User: The target is prostate and testis expressed protein 1 from Mustela.

Target sequence: MTDLVQCRMCHLQFPGERCSRGRGVCTATEDEGCVTGRIFKKDGTLWLTFMGCLENCANVDKIKWSVYLVTFRCCRVSDLCNENL

Starting binder: NGKNLSLEEVIEQVDKIFERVREEIRRKFGGSAELLLLFANFQRRSLIRSAKNPSELRENTEEIMKVFQEIIDDA

Co-folded model of the target and the binder:
């Protein structure tokens, strides 16, 4: 399939809320995939979610950013595949 | 708030803001900075590619900077 995939975009989404900033769609380039990323506090509670088109998108499991833990999930299977990752 | 900047001018400000963020990330995280730098570039690109007008871009950038400030300050 050579068609470009569209991905859900959200700059910031807090738990239990709709997208706070930047809800939309981006068209992934050939070098991008659709990402849904989550940032967790040290105690394991979710701080925020983000979505969009990420260059060289690859899954990331629980990598530390200071006291935060981060998970990325990537897909390219269909339009908006990242919306429910 | 306060100034009537063009979209191009706000994009230039966003680029400079993210350059400072990347510098601070490198300083605070050193060898562990790679993924956080990727996230910074992702947010910069997302803000710019979604920008419709200068006010919206400025406001969205300000909210995203609060996230980076939390991460950097807690380092």
């Amino acid at each position: 399939m050579t068609d470009l995939v569209q991905c859900r975009m959200c700059h910031l989404q807090f738990p239990g809320e709709r997208c706070s900033r930047g809800r939309g769609v981006c068209t992934a380039t050939e070098d991008e995939g659709c990402v849904t990323g989550r940032i967790f506090k040290k105690d394991g509670t979710l701080w925020l979610t983000f979505m969009g088109c990420l260059e060289n998108c690859a899954n990331v499991d629980k990598i530390k950013w200071s006291v935060y833990l981060v998970t990325f999930r990537c897909c390219r299977v269909s339009d908006l595949c990242n919306e429910n990752l | 708030n306060g100034k009537n900047l063009s979209l191009e001018e706000v994009i230039e400000q966003v680029d400079k803001i993210f350059e400072r963020v990347r510098e601070e990330i490198r300083r605070k995280f050193g060898g562990s900075a790679e993924l956080l730098l990727l996230f910074a570039n992702f947010q910069r690109r997302s803000l710019i590619r979604s920008a419709k007008n200068p006010s919206e871009l400025r406001e969205n950038t300000e909210e995203i900077m609060k996230v980076f400030q939390e991460i950097i300050d807690d380092a």

Advisor: All structures and binding changes here are computed, not measured.

User: Binder I64, in helix 3, packs against target H11 and L12. Assess whether I64H damages binding.

Advisor: It does; predicted binding suffers. Histidine keeps both contacts, but binder E59 loses its salt bridge to target R21. A polar ring may suit this spot less than isoleucine.

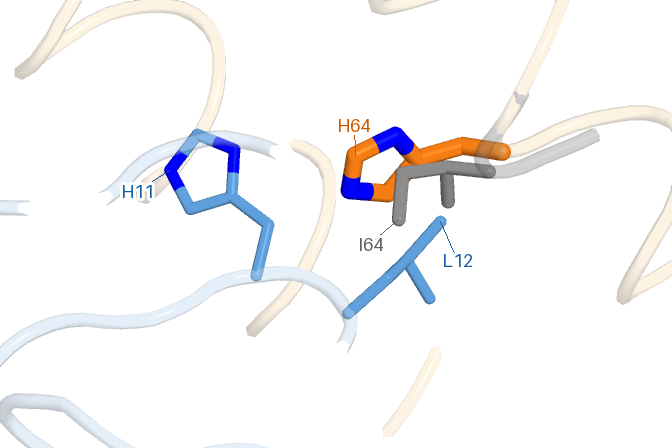
I64H beside target H11 and L12, with the old side chain gray, the new orange and the target blue. These views use one predicted model apiece and draw its polar contacts as dashes; the discussion ignores those that don't recur across predictions.

User: Binder L47, in helix 2, rests on target H11. Would L47N make a weaker binder?

Advisor: Yes, weaker in the prediction. Asparagine hardly reaches H11, suggesting that leucine's nonpolar cover matters.

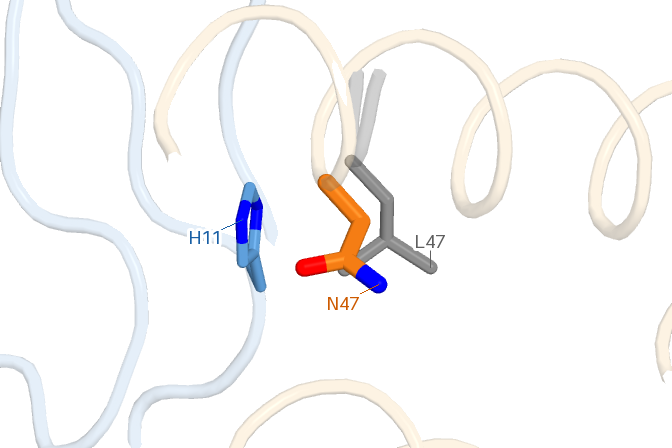
L47N with target H11.

User: Can I order L38F without losing binding? That helix 2 leucine touches target L54.

Advisor: No, binding likely drops. Phenylalanine keeps L54 and adds target F72, so the contacts don't explain the loss.

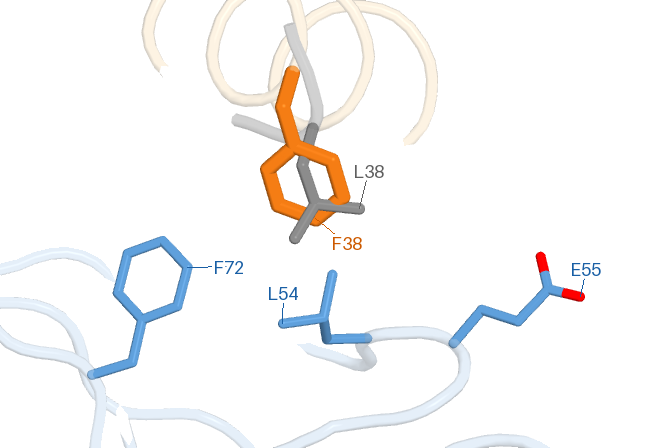
L38F with target L54, E55 and F72.

User: Binder E63, in helix 3, lies against target R21. Does E63A do anything to binding?

Advisor: Yes, it is predicted to strengthen it, and this variant becomes the incumbent. Alanine still touches R21. The glutamate formed no salt bridge there, so a small, helix-favoring residue may serve better.

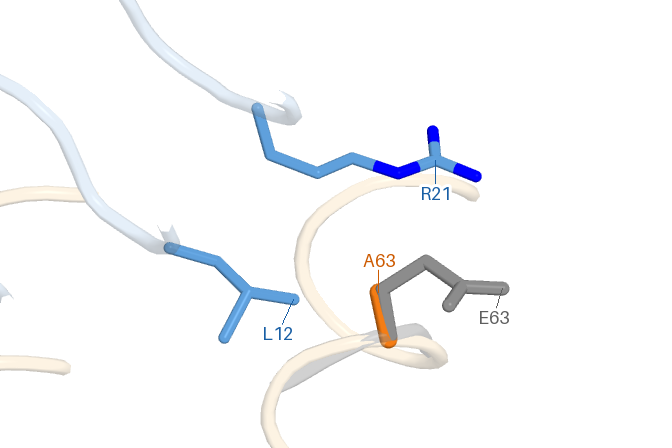
E63A with target L12 and R21.

User: Assess whether L36Y, S46T, N60E and A75H together damage binding. Binder L36 touches target W65, S46 grazes M9 and H11, N60 touches H11 and hydrogen-bonds to R21, and A75's backbone bonds to S66.

Advisor: They do; predicted binding suffers badly. Binder Y36 adds a bond to target S66's backbone, T46 packs on M9 and H11, and E60 forms a salt bridge with R21. But E60 leaves H11, H75 scarcely meets S66, and binder R49 loses its bond to target T27. No single mutation can be blamed.

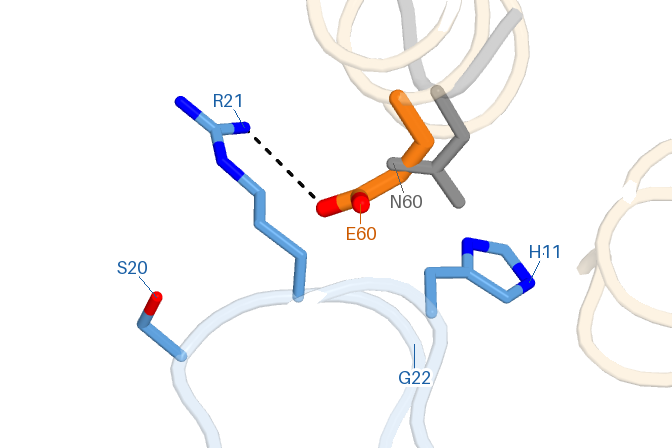
N60E with target H11, S20, R21 and G22.

User: Would L36E, R49E, N60Q and I71E make a weaker binder? Binder L36 touches target W65, R49 meets M9, T27 and E32, N60 meets H11 and R21, and I71 packs against W47, W65 and Y68.

Advisor: Yes, far weaker by prediction, with no reliable placement on the target. Reversing the charge opposite E32 and putting acids against aromatic rings are plausible causes, unseparated here.

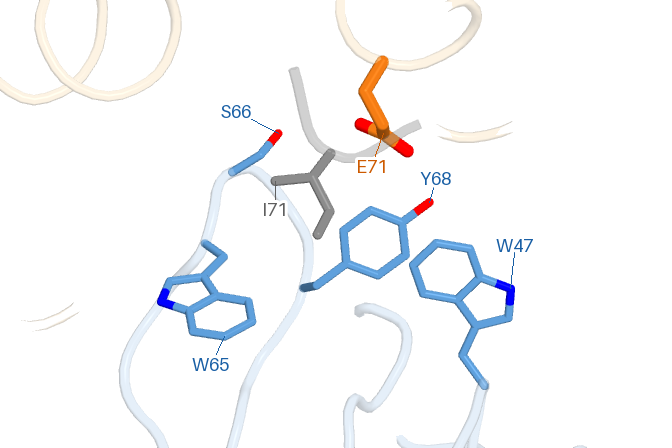
I71E with target W47, W65, S66 and Y68, the variant overlaid on the earlier design's pose.

User: Can I order I71E alone, changing only that helix 3 contact with the three target aromatics?

Advisor: No, binding likely drops steeply. Glutamate hydrogen-bonds to target S66 and keeps Y68, but loses both tryptophans. This patch appears to need a hydrophobic partner.

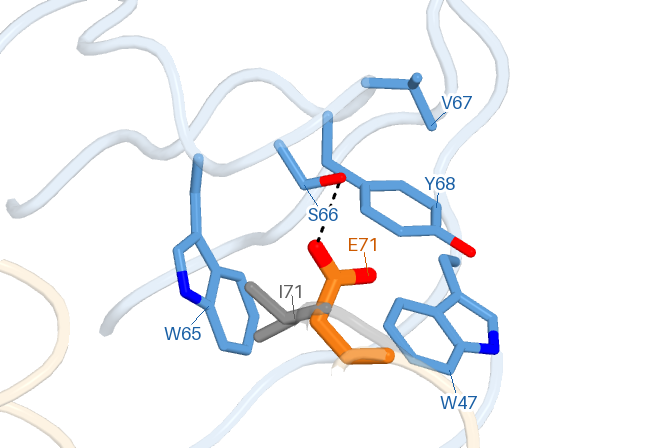
I71E with target W47, W65, S66, V67 and Y68.

User: Binder F39, in helix 2, sits against target F50 and W65. Does F39Y do anything?

Advisor: Yes, it strengthens predicted binding and joins E63A in the incumbent. Tyrosine keeps both aromatic contacts. Its hydroxyl shows no new hydrogen bond, so the reason is unclear.

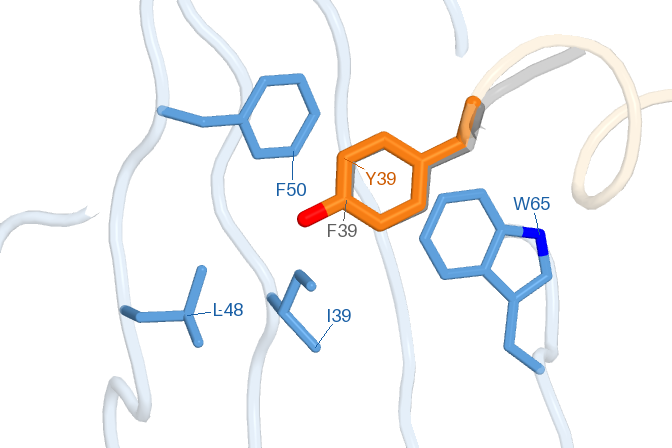
F39Y with target I39, L48, F50 and W65.

User: Assess whether L38F damages binding on this incumbent, where the leucine still touches target L54.

Advisor: It does; predicted binding suffers severely this time. The ring again reaches L54 and F72, while binder L35 loses target V60 and F72, and binder F29 loses W65. Its bulk may displace neighboring contacts.

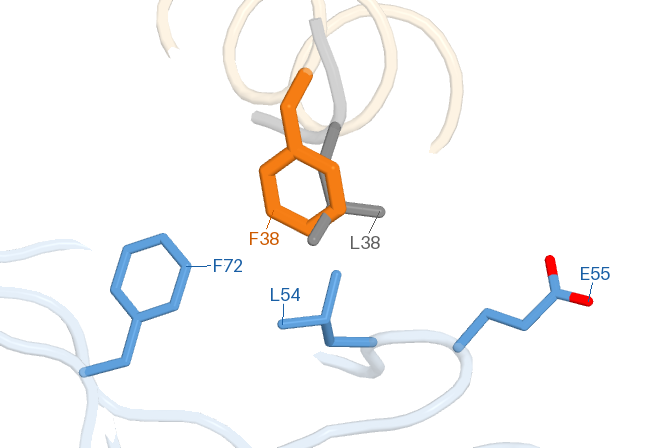
L38F on the Y39 design, with target L54, E55 and F72.

User: Binder S46, in helix 2, only brushes target M9 and H11. Would S46F make a weaker binder?

Advisor: Yes, much weaker in the model. Phenylalanine packs against M9, H11 and G22, but binder R49 loses target M9, C26 and T27. The ring probably crowds the arginine out.

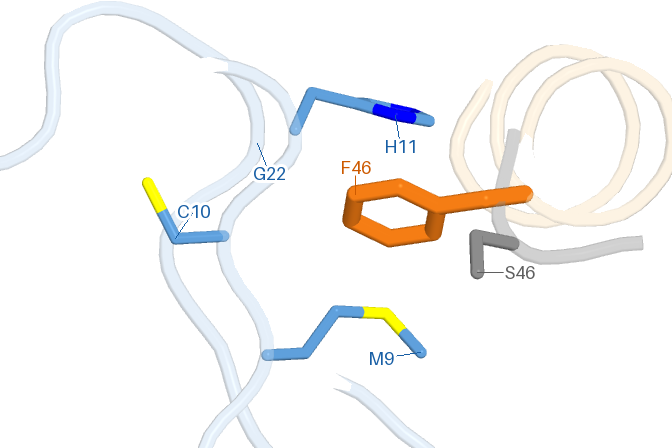
S46F with target M9, C10, H11 and G22.

User: Can I safely order N60L? That helix 3 asparagine touches target H11 and hydrogen-bonds to R21.

Advisor: No, binding likely falls sharply. Leucine touches H11, R21 and G22 but cannot make the hydrogen bond, and binder S50 loses its own to H11. Packing seems a poor substitute for these polar links.

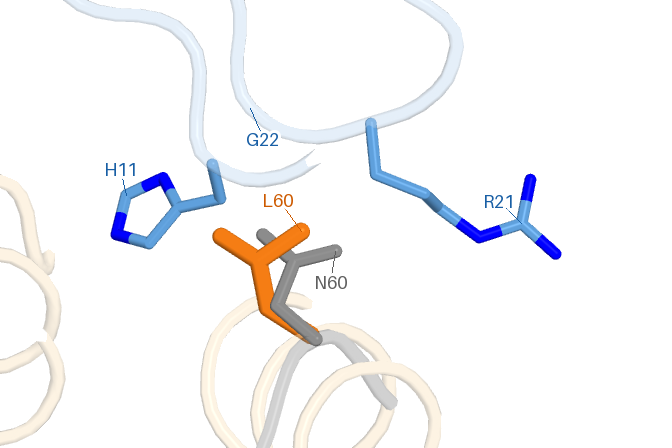
N60L with target H11, R21 and G22.

User: Binder E70, in helix 3, leans on target W47. Does E70D do anything?

Advisor: Not really; it is predicted to be neutral, so the incumbent stands. The shorter acid still reaches W47, which may be enough.

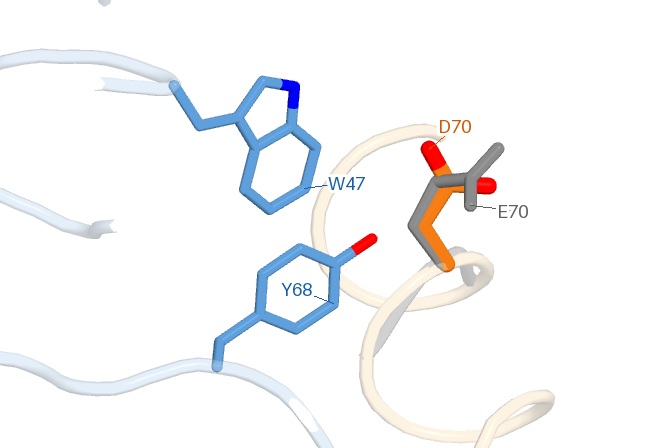
E70D with target W47 and Y68.

User: The binder's terminal A75 bonds through its backbone to target S66. Assess whether A75S damages binding.

Advisor: It doesn't; predicted binding is stable, and the incumbent stays. Serine keeps the bond, as suits an interaction needing no side chain.

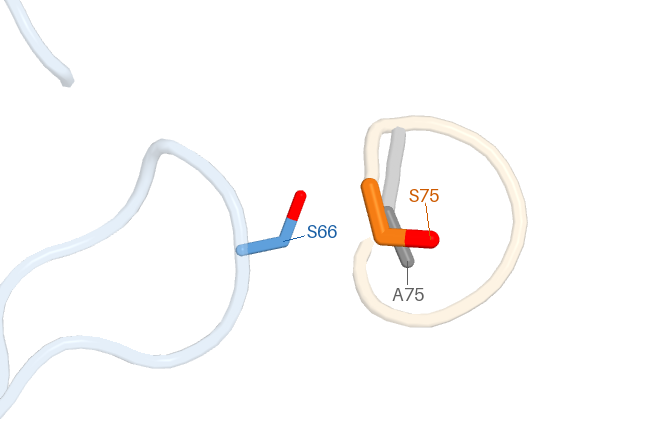
A75S with target S66.

User: Binder Q43, in helix 2, hydrogen-bonds to target H11's backbone. Would Q43L make a weaker binder?

Advisor: Yes, a far weaker one is predicted. Leucine loses the bond and makes little contact with H11, probably leaving that backbone group without a partner.

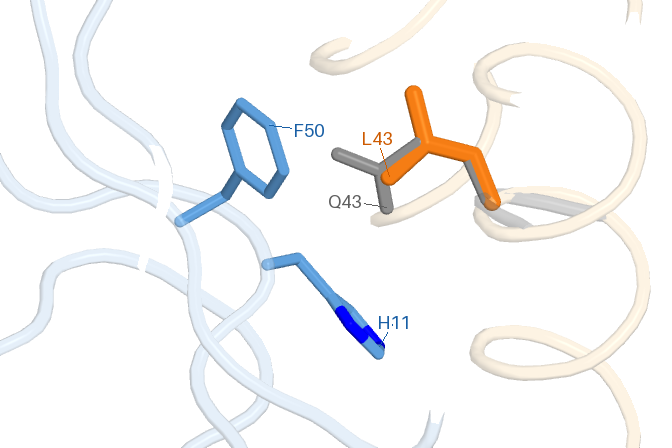
Q43L with target H11 and F50.

User: Can I order L38Q, E70D, D74S and A75Q together without losing binding? Binder L38 touches target L54, E70 touches W47, D74 touches V67 and bonds to S66 and Y68, and A75 bonds to S66.

Advisor: Yes, binding should improve, and all four enter the incumbent. Binder Q38 keeps target L54 and adds a hydrogen bond to E55's backbone. D70 takes over the bond to Y68, S74 retains only V67, and Q75 rests on S66, which now bonds to binder I71's backbone. The rearranged bonds may help, but no mutation earns individual credit; E70D alone was neutral.

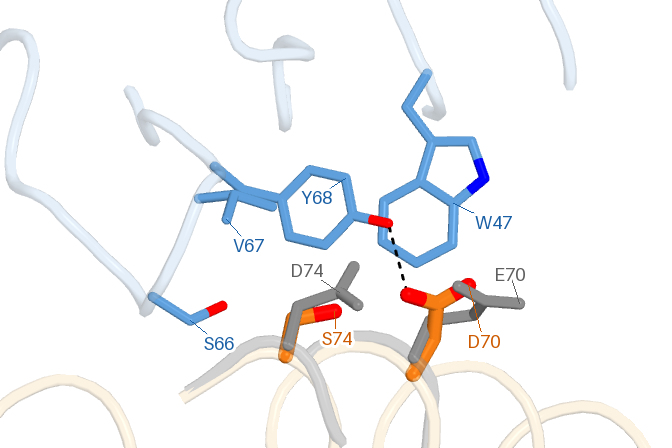
D74S and E70D with target W47, S66, V67 and Y68.

User: Binder D70 now touches target W47 and hydrogen-bonds to Y68. Does D70P do anything?

Advisor: Not really; predicted binding is about the same, and the incumbent remains. Proline keeps W47 and loses Y68, while binder S74 and Q75 gain bonds to target S66, perhaps compensating.

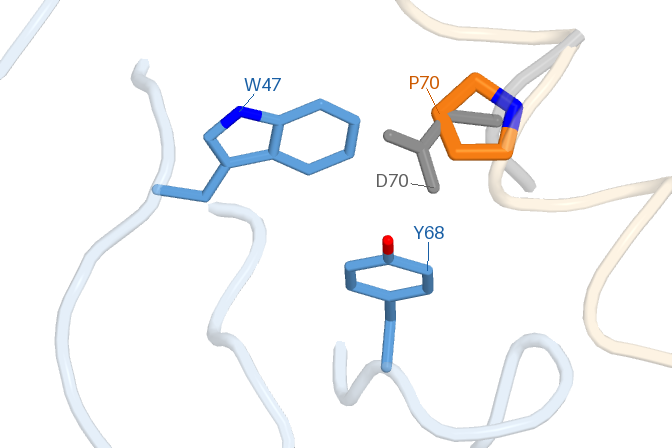
D70P with target W47 and Y68.

User: Which design is best overall, and what does this target want?

Advisor: The incumbent, carrying L38Q, F39Y, E63A, E70D, D74S and A75Q, is predicted to bind far better than the start, with a confidently modelled interface.

Final sequence: NGKNLSLEEVIEQVDKIFERVREEIRRKFGGSAELLLQYANFQRRSLIRSAKNPSELRENTEAIMKVFQDIIDSQ

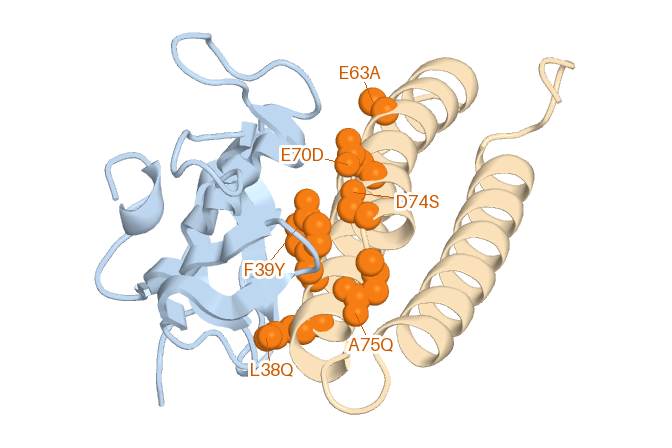
The final complex, with the target pale blue, the binder pale orange and side chains changed from the start as orange spheres.

The predictions favor hydrophobic packing around target W47, F50, W65 and Y68, with tyrosine at binder 39 and isoleucine at 71. Binder L35 and F42, never varied, extend that packing toward target F72 and L54.

Around target H11 and R21, they favor a mixture: nonpolar binder L47 and I64, hydrogen-bonding Q43 and N60, and a small alanine at 63. Binder R49 pairs with target E32 and appears to need room, so position 46 is best left small. Positions 70 and 75 tolerate some variety.

They disfavor phenylalanine at binder 38 or 46, glutamate at 71, polar replacements at 47 or 64, and leucine at 43 or 60. Extra contacts from a bulkier side chain can come at the expense of its neighbors.